# Designing a minibinder for a Microbispora oxidase family protein

The target is a pyridoxamine 5'-phosphate oxidase family protein from Microbispora.

Target sequence: MLRALEPRECLCLVASGGVGRVAFTGPTGPVVLPVNYTIHRGNVVFRTRLGGSIGEGALESATTMIGFEVDHIDEARREGWSVLIQGPACPVAPDELPVPGLEPWSGGDRGLYIRIVPRHITGRRIHGF

Starting binder sequence: SVEEVIEEIESRLGDDYSLQVFRLLDENDREYYIVLVFKGDDNDPKEAYTIKGGRIVEAESFR

All structures here are computed, and every gain, loss or tie in binding is a prediction rather than a measurement.

## Q20M, A48R and E58A

What happens when the binder takes Q20M, A48R and E58A together? Predicted affinity falls steeply, and the variant cannot be placed reliably on the target.

In the starting design, Q20 on the first strand hydrogen-bonds to the backbone of the target's R41 and G42. On the third and fourth strands, A48 rests against the target's R8 and E58 forms a salt bridge with it. Methionine lacks glutamine's amide, and the other replacements bring a positive charge toward R8 while removing a negative one. Any of these could hurt.

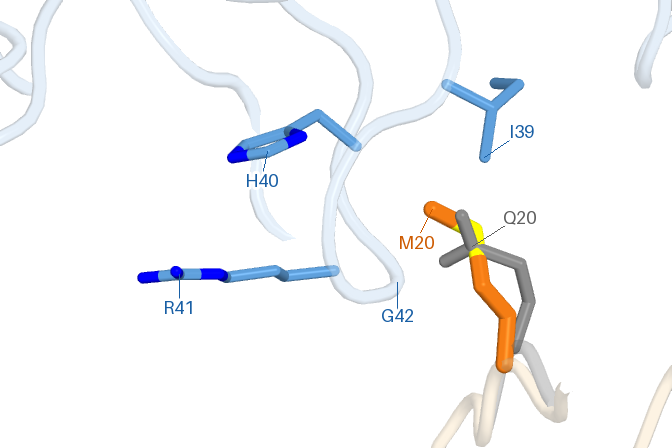
Q20M beside target residues I39 to G42, with the variant laid onto the earlier pose, the old side chain gray, the new one orange and the target's residues blue. Each close-up shows one of several predicted models, with close polar atoms joined by dashes; the text goes by what most predictions agree on, which may be fewer bonds.

## T50D

How does the binder fare with T50D, on its third strand? The replacement is predicted to be helpful, and this variant becomes the incumbent.

Threonine only grazes the target's R8, whereas aspartate lies against it and forms a salt bridge. The binder's E58 loses its own bridge to that arginine, so the gain suggests that position 50 is a better place for the negative charge.

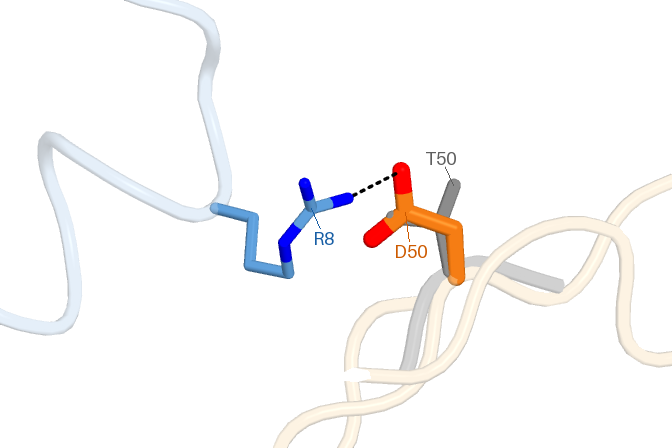
T50D and the target's R8.

## L36K, D50I and E60Q

What follows from combining L36K, D50I and E60Q? They are predicted to be very harmful, leaving no dependable model of the complex.

The incumbent's L36, on the second strand, meets the target's L11, while D50 and E60 both pair with the target's R8. The variant puts a charge at a hydrophobic contact and removes both salt bridges. Either could explain the loss.

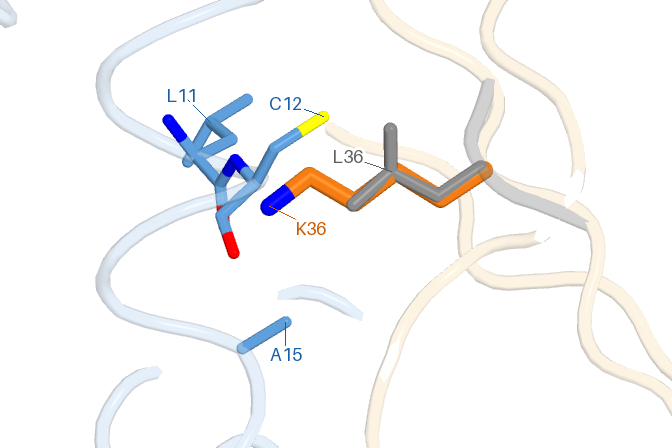
L36K near the target's L11, C12 and A15, with the variant laid onto the earlier pose.

## Q20N, D26N and Y32P

What do Q20N, D26N and Y32P do to the binder? Predicted affinity falls far below the incumbent's.

N20 keeps the hydrogen bonding to the backbone of the target's R41 and G42. However, N26 loses a faint touch with the target's H120, P32 gives up tyrosine's contact with the target's P7, and the binder's L24 leaves the target's R119. Proline lacks a backbone NH and may disturb the second strand, though its effect is not isolated.

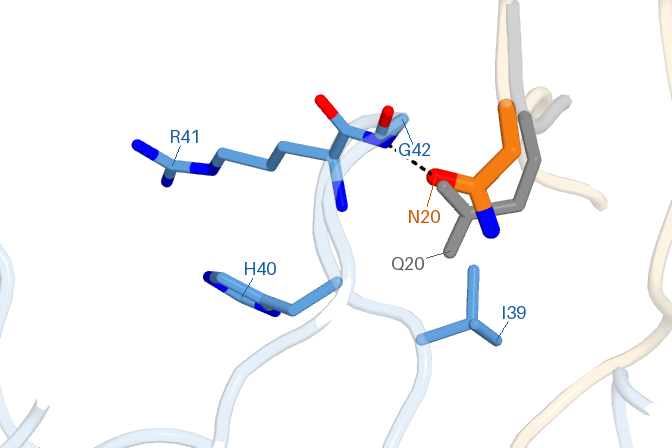
Q20N beside the target's I39, H40, R41 and G42.

## E47L, A48V and E58H

Where do E47L, A48V and E58H take the design? Predicted affinity rises, and all three are carried into a new incumbent.

Binder position 47 makes no lasting contact before or after. V48 meets the target's R8 as alanine did, with a larger side chain, and H58 settles against that arginine where glutamate had only brushed it. The binder's E60 loses its salt bridge. A closer fit around R8 may outweigh that loss, but no single replacement can take the credit.

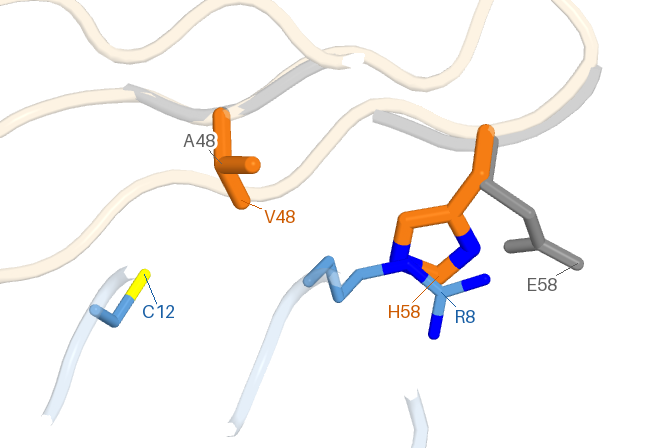
A48V and E58H with the target's R8 and C12.

## D42S

Does D42S, in a binder loop, make a difference? It is predicted to be harmless but no improvement, so the incumbent stays.

Neither aspartate nor serine keeps in contact with the target here, which probably explains why the charge is dispensable.

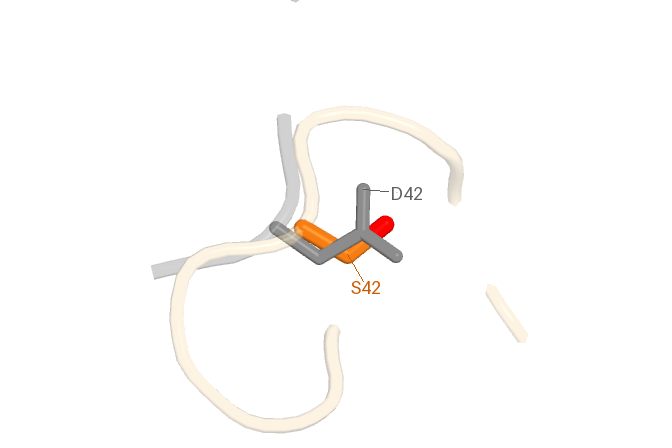
D42S, with no target residue close enough to be drawn.

## L24W, I34V and E60D

How do L24W, I34V and E60D compare with the incumbent? The set is predicted to be harmful.

The binder's L24 lies against the target's P118, R119 and I121; tryptophan drops P118 and reaches P7 and L11. V34 keeps the target's R8 and L11 but loses P7, and D60 loses a marginal touch with R8.

Elsewhere, the binder's Q20 gains a hydrogen bond to the target's I39 backbone, and the binder's L36 reaches the target's C12. Yet the binder's L25 loses its backbone hydrogen bond to the target's R119, along with its packing against R119 and H120. The bulky tryptophan may be prying this strand away.

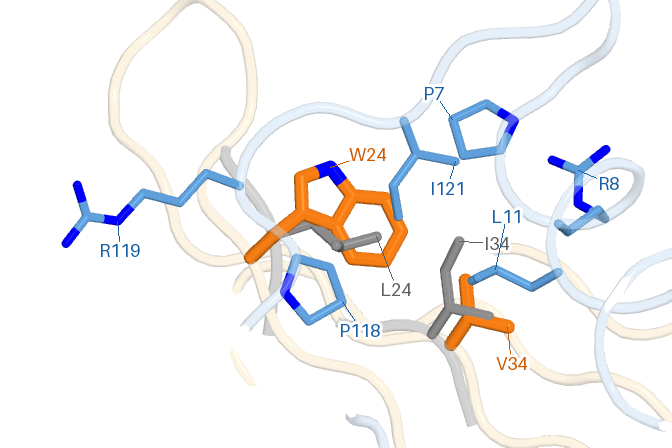
L24W and I34V among the target's P7, R8, L11, P118, R119 and I121.

## Q20R, D50Y and H58Y

What comes of Q20R, D50Y and H58Y? Predicted affinity drops sharply, and the binder is modelled in a different pose.

R20 forms a salt bridge with the target's E56 in place of the hydrogen bonding to R41 and G42. Both tyrosines leave the target's R8: Y50 lies on V92 and A93, and Y58 on A93, P94 and D95. Removing partners for both the target's loop and its arginine plausibly undermines the original site.

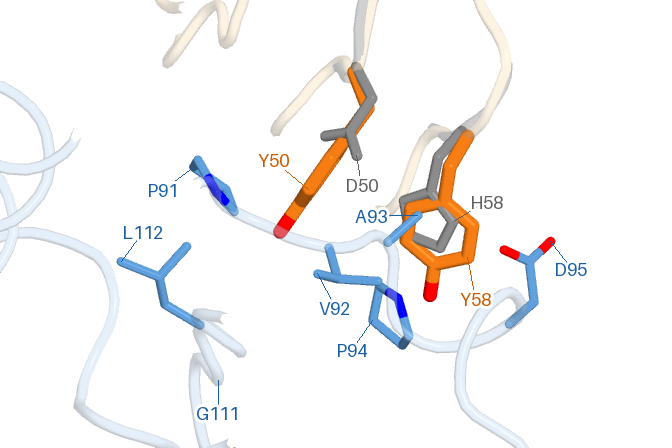
D50Y and H58Y near the target's P91 to D95, G111 and L112, with the old binder laid onto the new pose.

## Y32M and I34V

What is the effect of Y32M and I34V on the second strand? The pair is predicted to be helpful and joins the incumbent.

M32 only skims the target's P7, which tyrosine lay against, and V34 lets go of P7 while keeping R8 and L11. The binder's L24 takes up the P7 contact, leaving the target's P118 and R119, and the binder's H58 gains a hydrogen bond to R8.

Smaller side chains may let their neighbors seat better against the target's helix. I34V also appeared in the unfavorable variant with L24W, so neither outcome can be assigned to it alone.

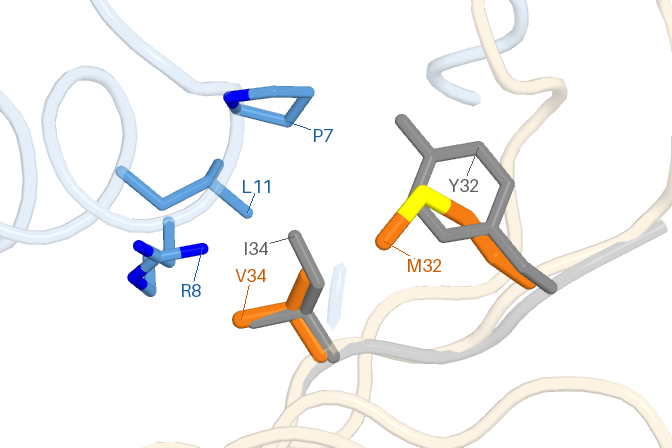
I34V and Y32M facing the target's P7, R8 and L11.

## F22W and L25I

How does the first strand respond to F22W and L25I? Predicted affinity suffers a large fall.

W22 keeps phenylalanine's contacts with the target's L11, I39 and G42 and adds I85 and P118. I25 preserves the backbone hydrogen bond to the target's R119 and touches both R119 and H120. The binder's E60 regains its bridge to the target's R8, and L24 shifts from the target's P7 to P118.

However, the binder's Q20 loses its hydrogen bonding to the target's R41 and G42. The larger ring may displace it, although L25I could also contribute. Added contacts need not mean a better fit.

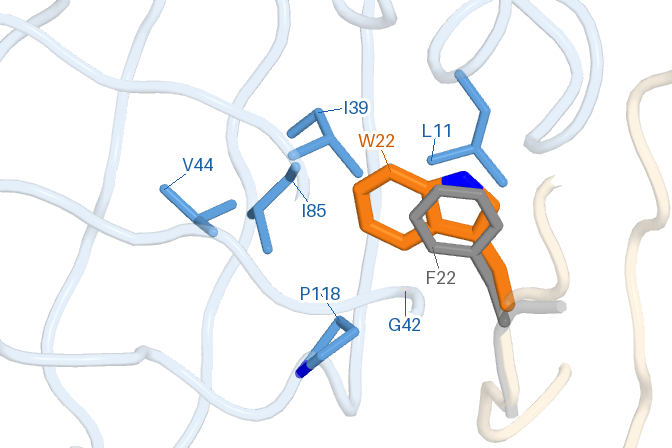
F22W amid the target's L11, I39, G42, V44, I85 and P118.

## L25K

What about L25K by itself? This replacement is predicted to be harmful.

Like leucine, lysine makes the backbone hydrogen bond to the target's R119 and rests against H120, so the contacts do not explain the result. A positive charge near R119, or the loss of leucine's hydrophobic surface, may be responsible.

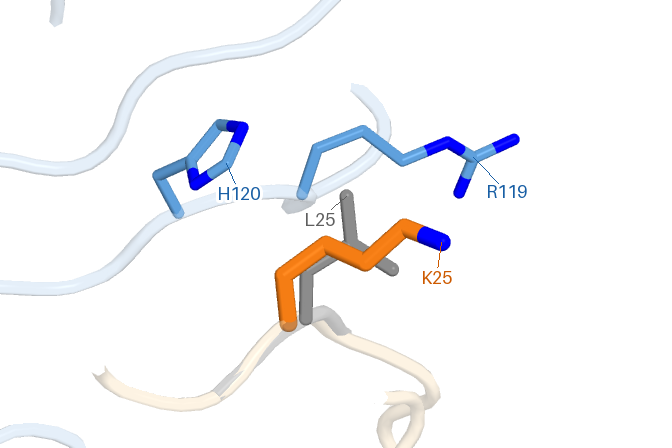
L25K beside the target's R119 and H120.

## P45L

What does P45L do in the binder's loop? Predicted affinity falls a long way.

Leucine touches the target's C12 just as proline does, but the binder's nearby N43 loses the target's S16, and the binder's L24 moves from the target's P7 to P118. Proline restricts the backbone, so it probably holds this loop in a shape that suits the target.

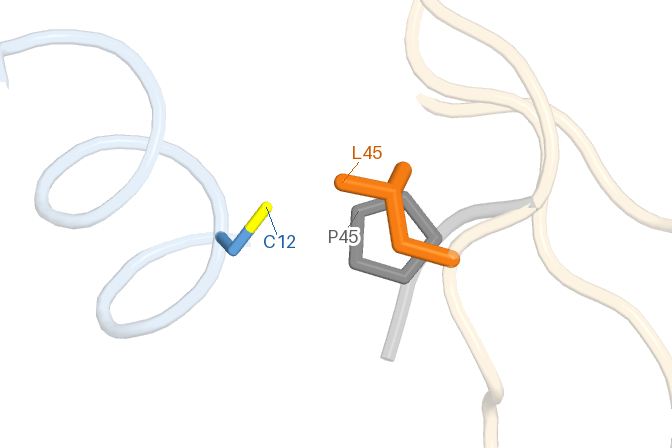
P45L and the target's C12, with the old binder laid onto the new pose.

## V5A and E7A

Do V5A and E7A, in the binder's helix, matter? Together they are predicted to be harmless, with no gain to carry forward.

Neither position holds a contact with the target before or after, and alanine generally suits a helix.

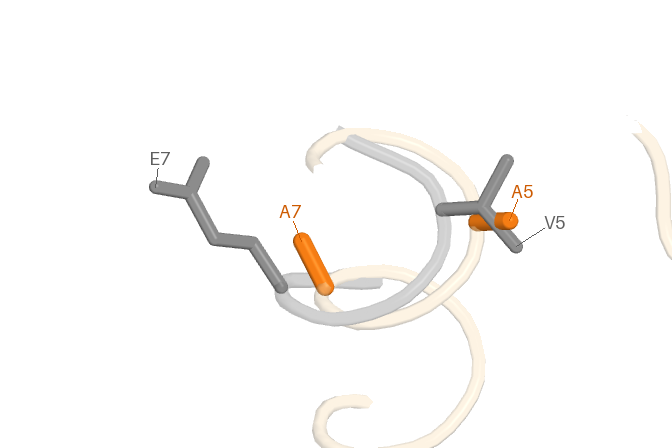
V5A and E7A, with no target residue near enough to show.

## R23I

How does R23I, on the binder's first strand, turn out? Predicted affinity falls.

Arginine and isoleucine both only graze the target's P118, so the direct contact offers no explanation. The neighboring L24 again trades the target's P7 for P118, which may reflect a less favorable seating of the strand.

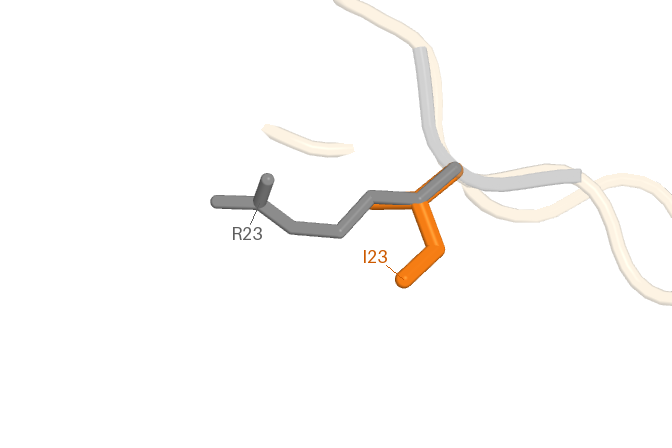
R23I, with no target residue within drawing distance.

## E7A, F62L and R63N

What changes with E7A, F62L and R63N? Predicted affinity holds about level, and the incumbent is retained.

Binder positions 7 and 63 have no persistent contact in either design. F62, on the fourth strand, lies against the target's C12, which leucine hardly reaches. That aromatic contact therefore seems to contribute little.

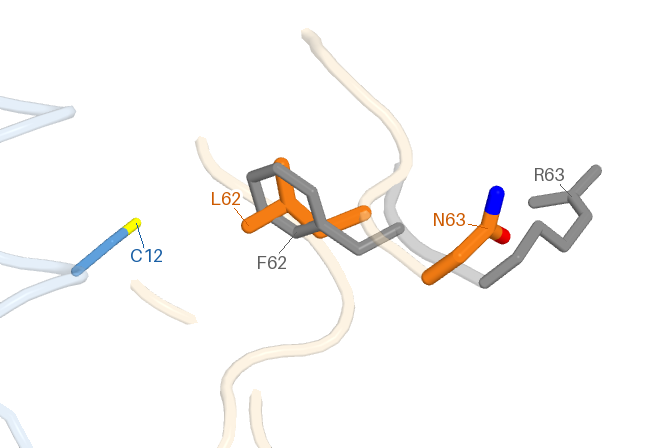
F62L and R63N with the target's C12.

## V21N, L25D and H58D

What results from V21N, L25D and H58D? The combination is predicted to be strongly harmful.

N21 keeps a faint touch with the target's G42 but loses R41. D25 preserves leucine's contacts with the target's R119 and H120. D58 loses histidine's packing and hydrogen bond with the target's R8, and the binder's D50 loses that arginine too, salt bridge included. The binder's M32 and P45 gain contact with the target's P7 and A15, respectively, while L24 moves from P7 to P118.

Losing the hold on R8 is a likely cause, and shows that another nearby acid does not guarantee a salt bridge. Charge at binder position 25 may add to the cost, as L25K suggests.

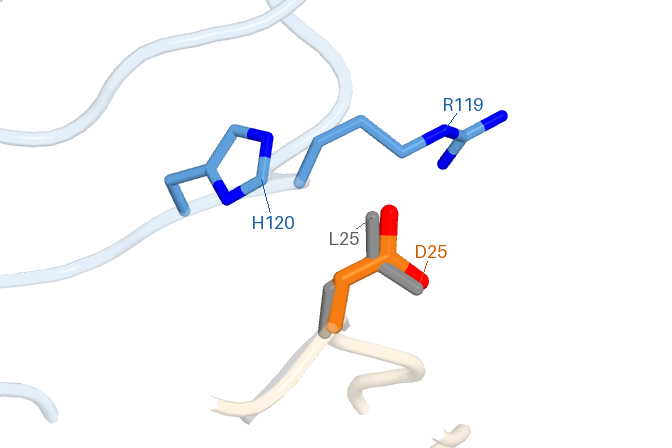
L25D next to the target's R119 and H120.

## D42S and V57T

How does D42S fare alongside V57T? The pair is predicted to be harmless, without displacing the incumbent.

Neither the binder's loop position 42 nor its fourth-strand position 57 engages the target before or after, consistent with their tolerance of small polar side chains.

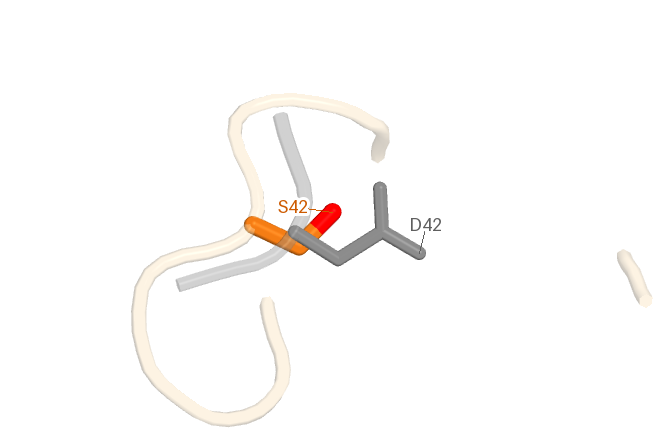
D42S, with no target residue close enough to appear.

## The resulting design

The best design carries Y32M, I34V, E47L, A48V, T50D and E58H. Its predicted affinity is far above that of the start, and its interface is modelled with confidence.

Final binder sequence: SVEEVIEEIESRLGDDYSLQVFRLLDENDREMYVVLVFKGDDNDPKLVYDIKGGRIVHAESFR

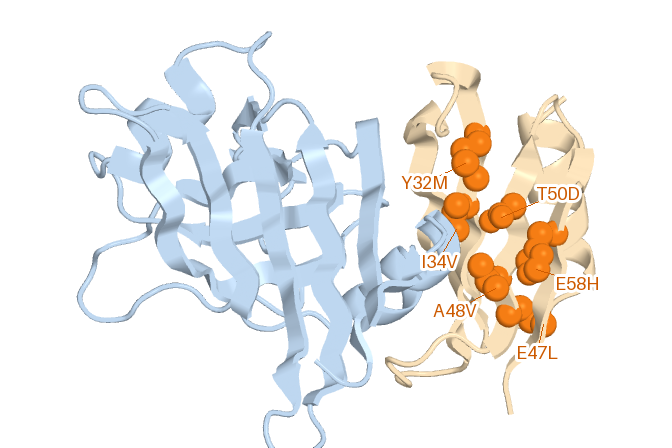
The whole final complex, with the target pale blue, the binder pale orange and the side chains that differ from the start as orange spheres.

## What this target wants from a binder

The predictions favor surrounding the target's R8 with complementary side chains: binder D50 for a salt bridge, H58 for packing and a hydrogen bond, and compact V34 and V48 alongside. Placement seems to matter more than total negative charge, since the design improves while giving up the bridges from E58 and E60.

On the binder's first strand, they favor Q20 hydrogen-bonding to the backbone of the target's R41 and G42, and leucine at 25, bonded through its backbone to the target's R119 and resting on H120. Moderately sized hydrophobic side chains fill the space between: F22 against the target's L11, I39 and G42, and L24 against P7 and I121. The binder's L36 and F38 cover the target's L11 and A15, while loop residues N43 and P45 meet S16 and C12.

The clearest things to avoid are P45L, L25K and R23I, each predicted to be harmful alone. Tryptophan at binder position 22 or 24, proline at 32, lysine at 36, and replacement of Q20 or D50 also look unfavorable, though only combinations support this. The replacements tried at binder positions 5, 7, 42, 57, 62 and 63 leave predicted affinity about where it is.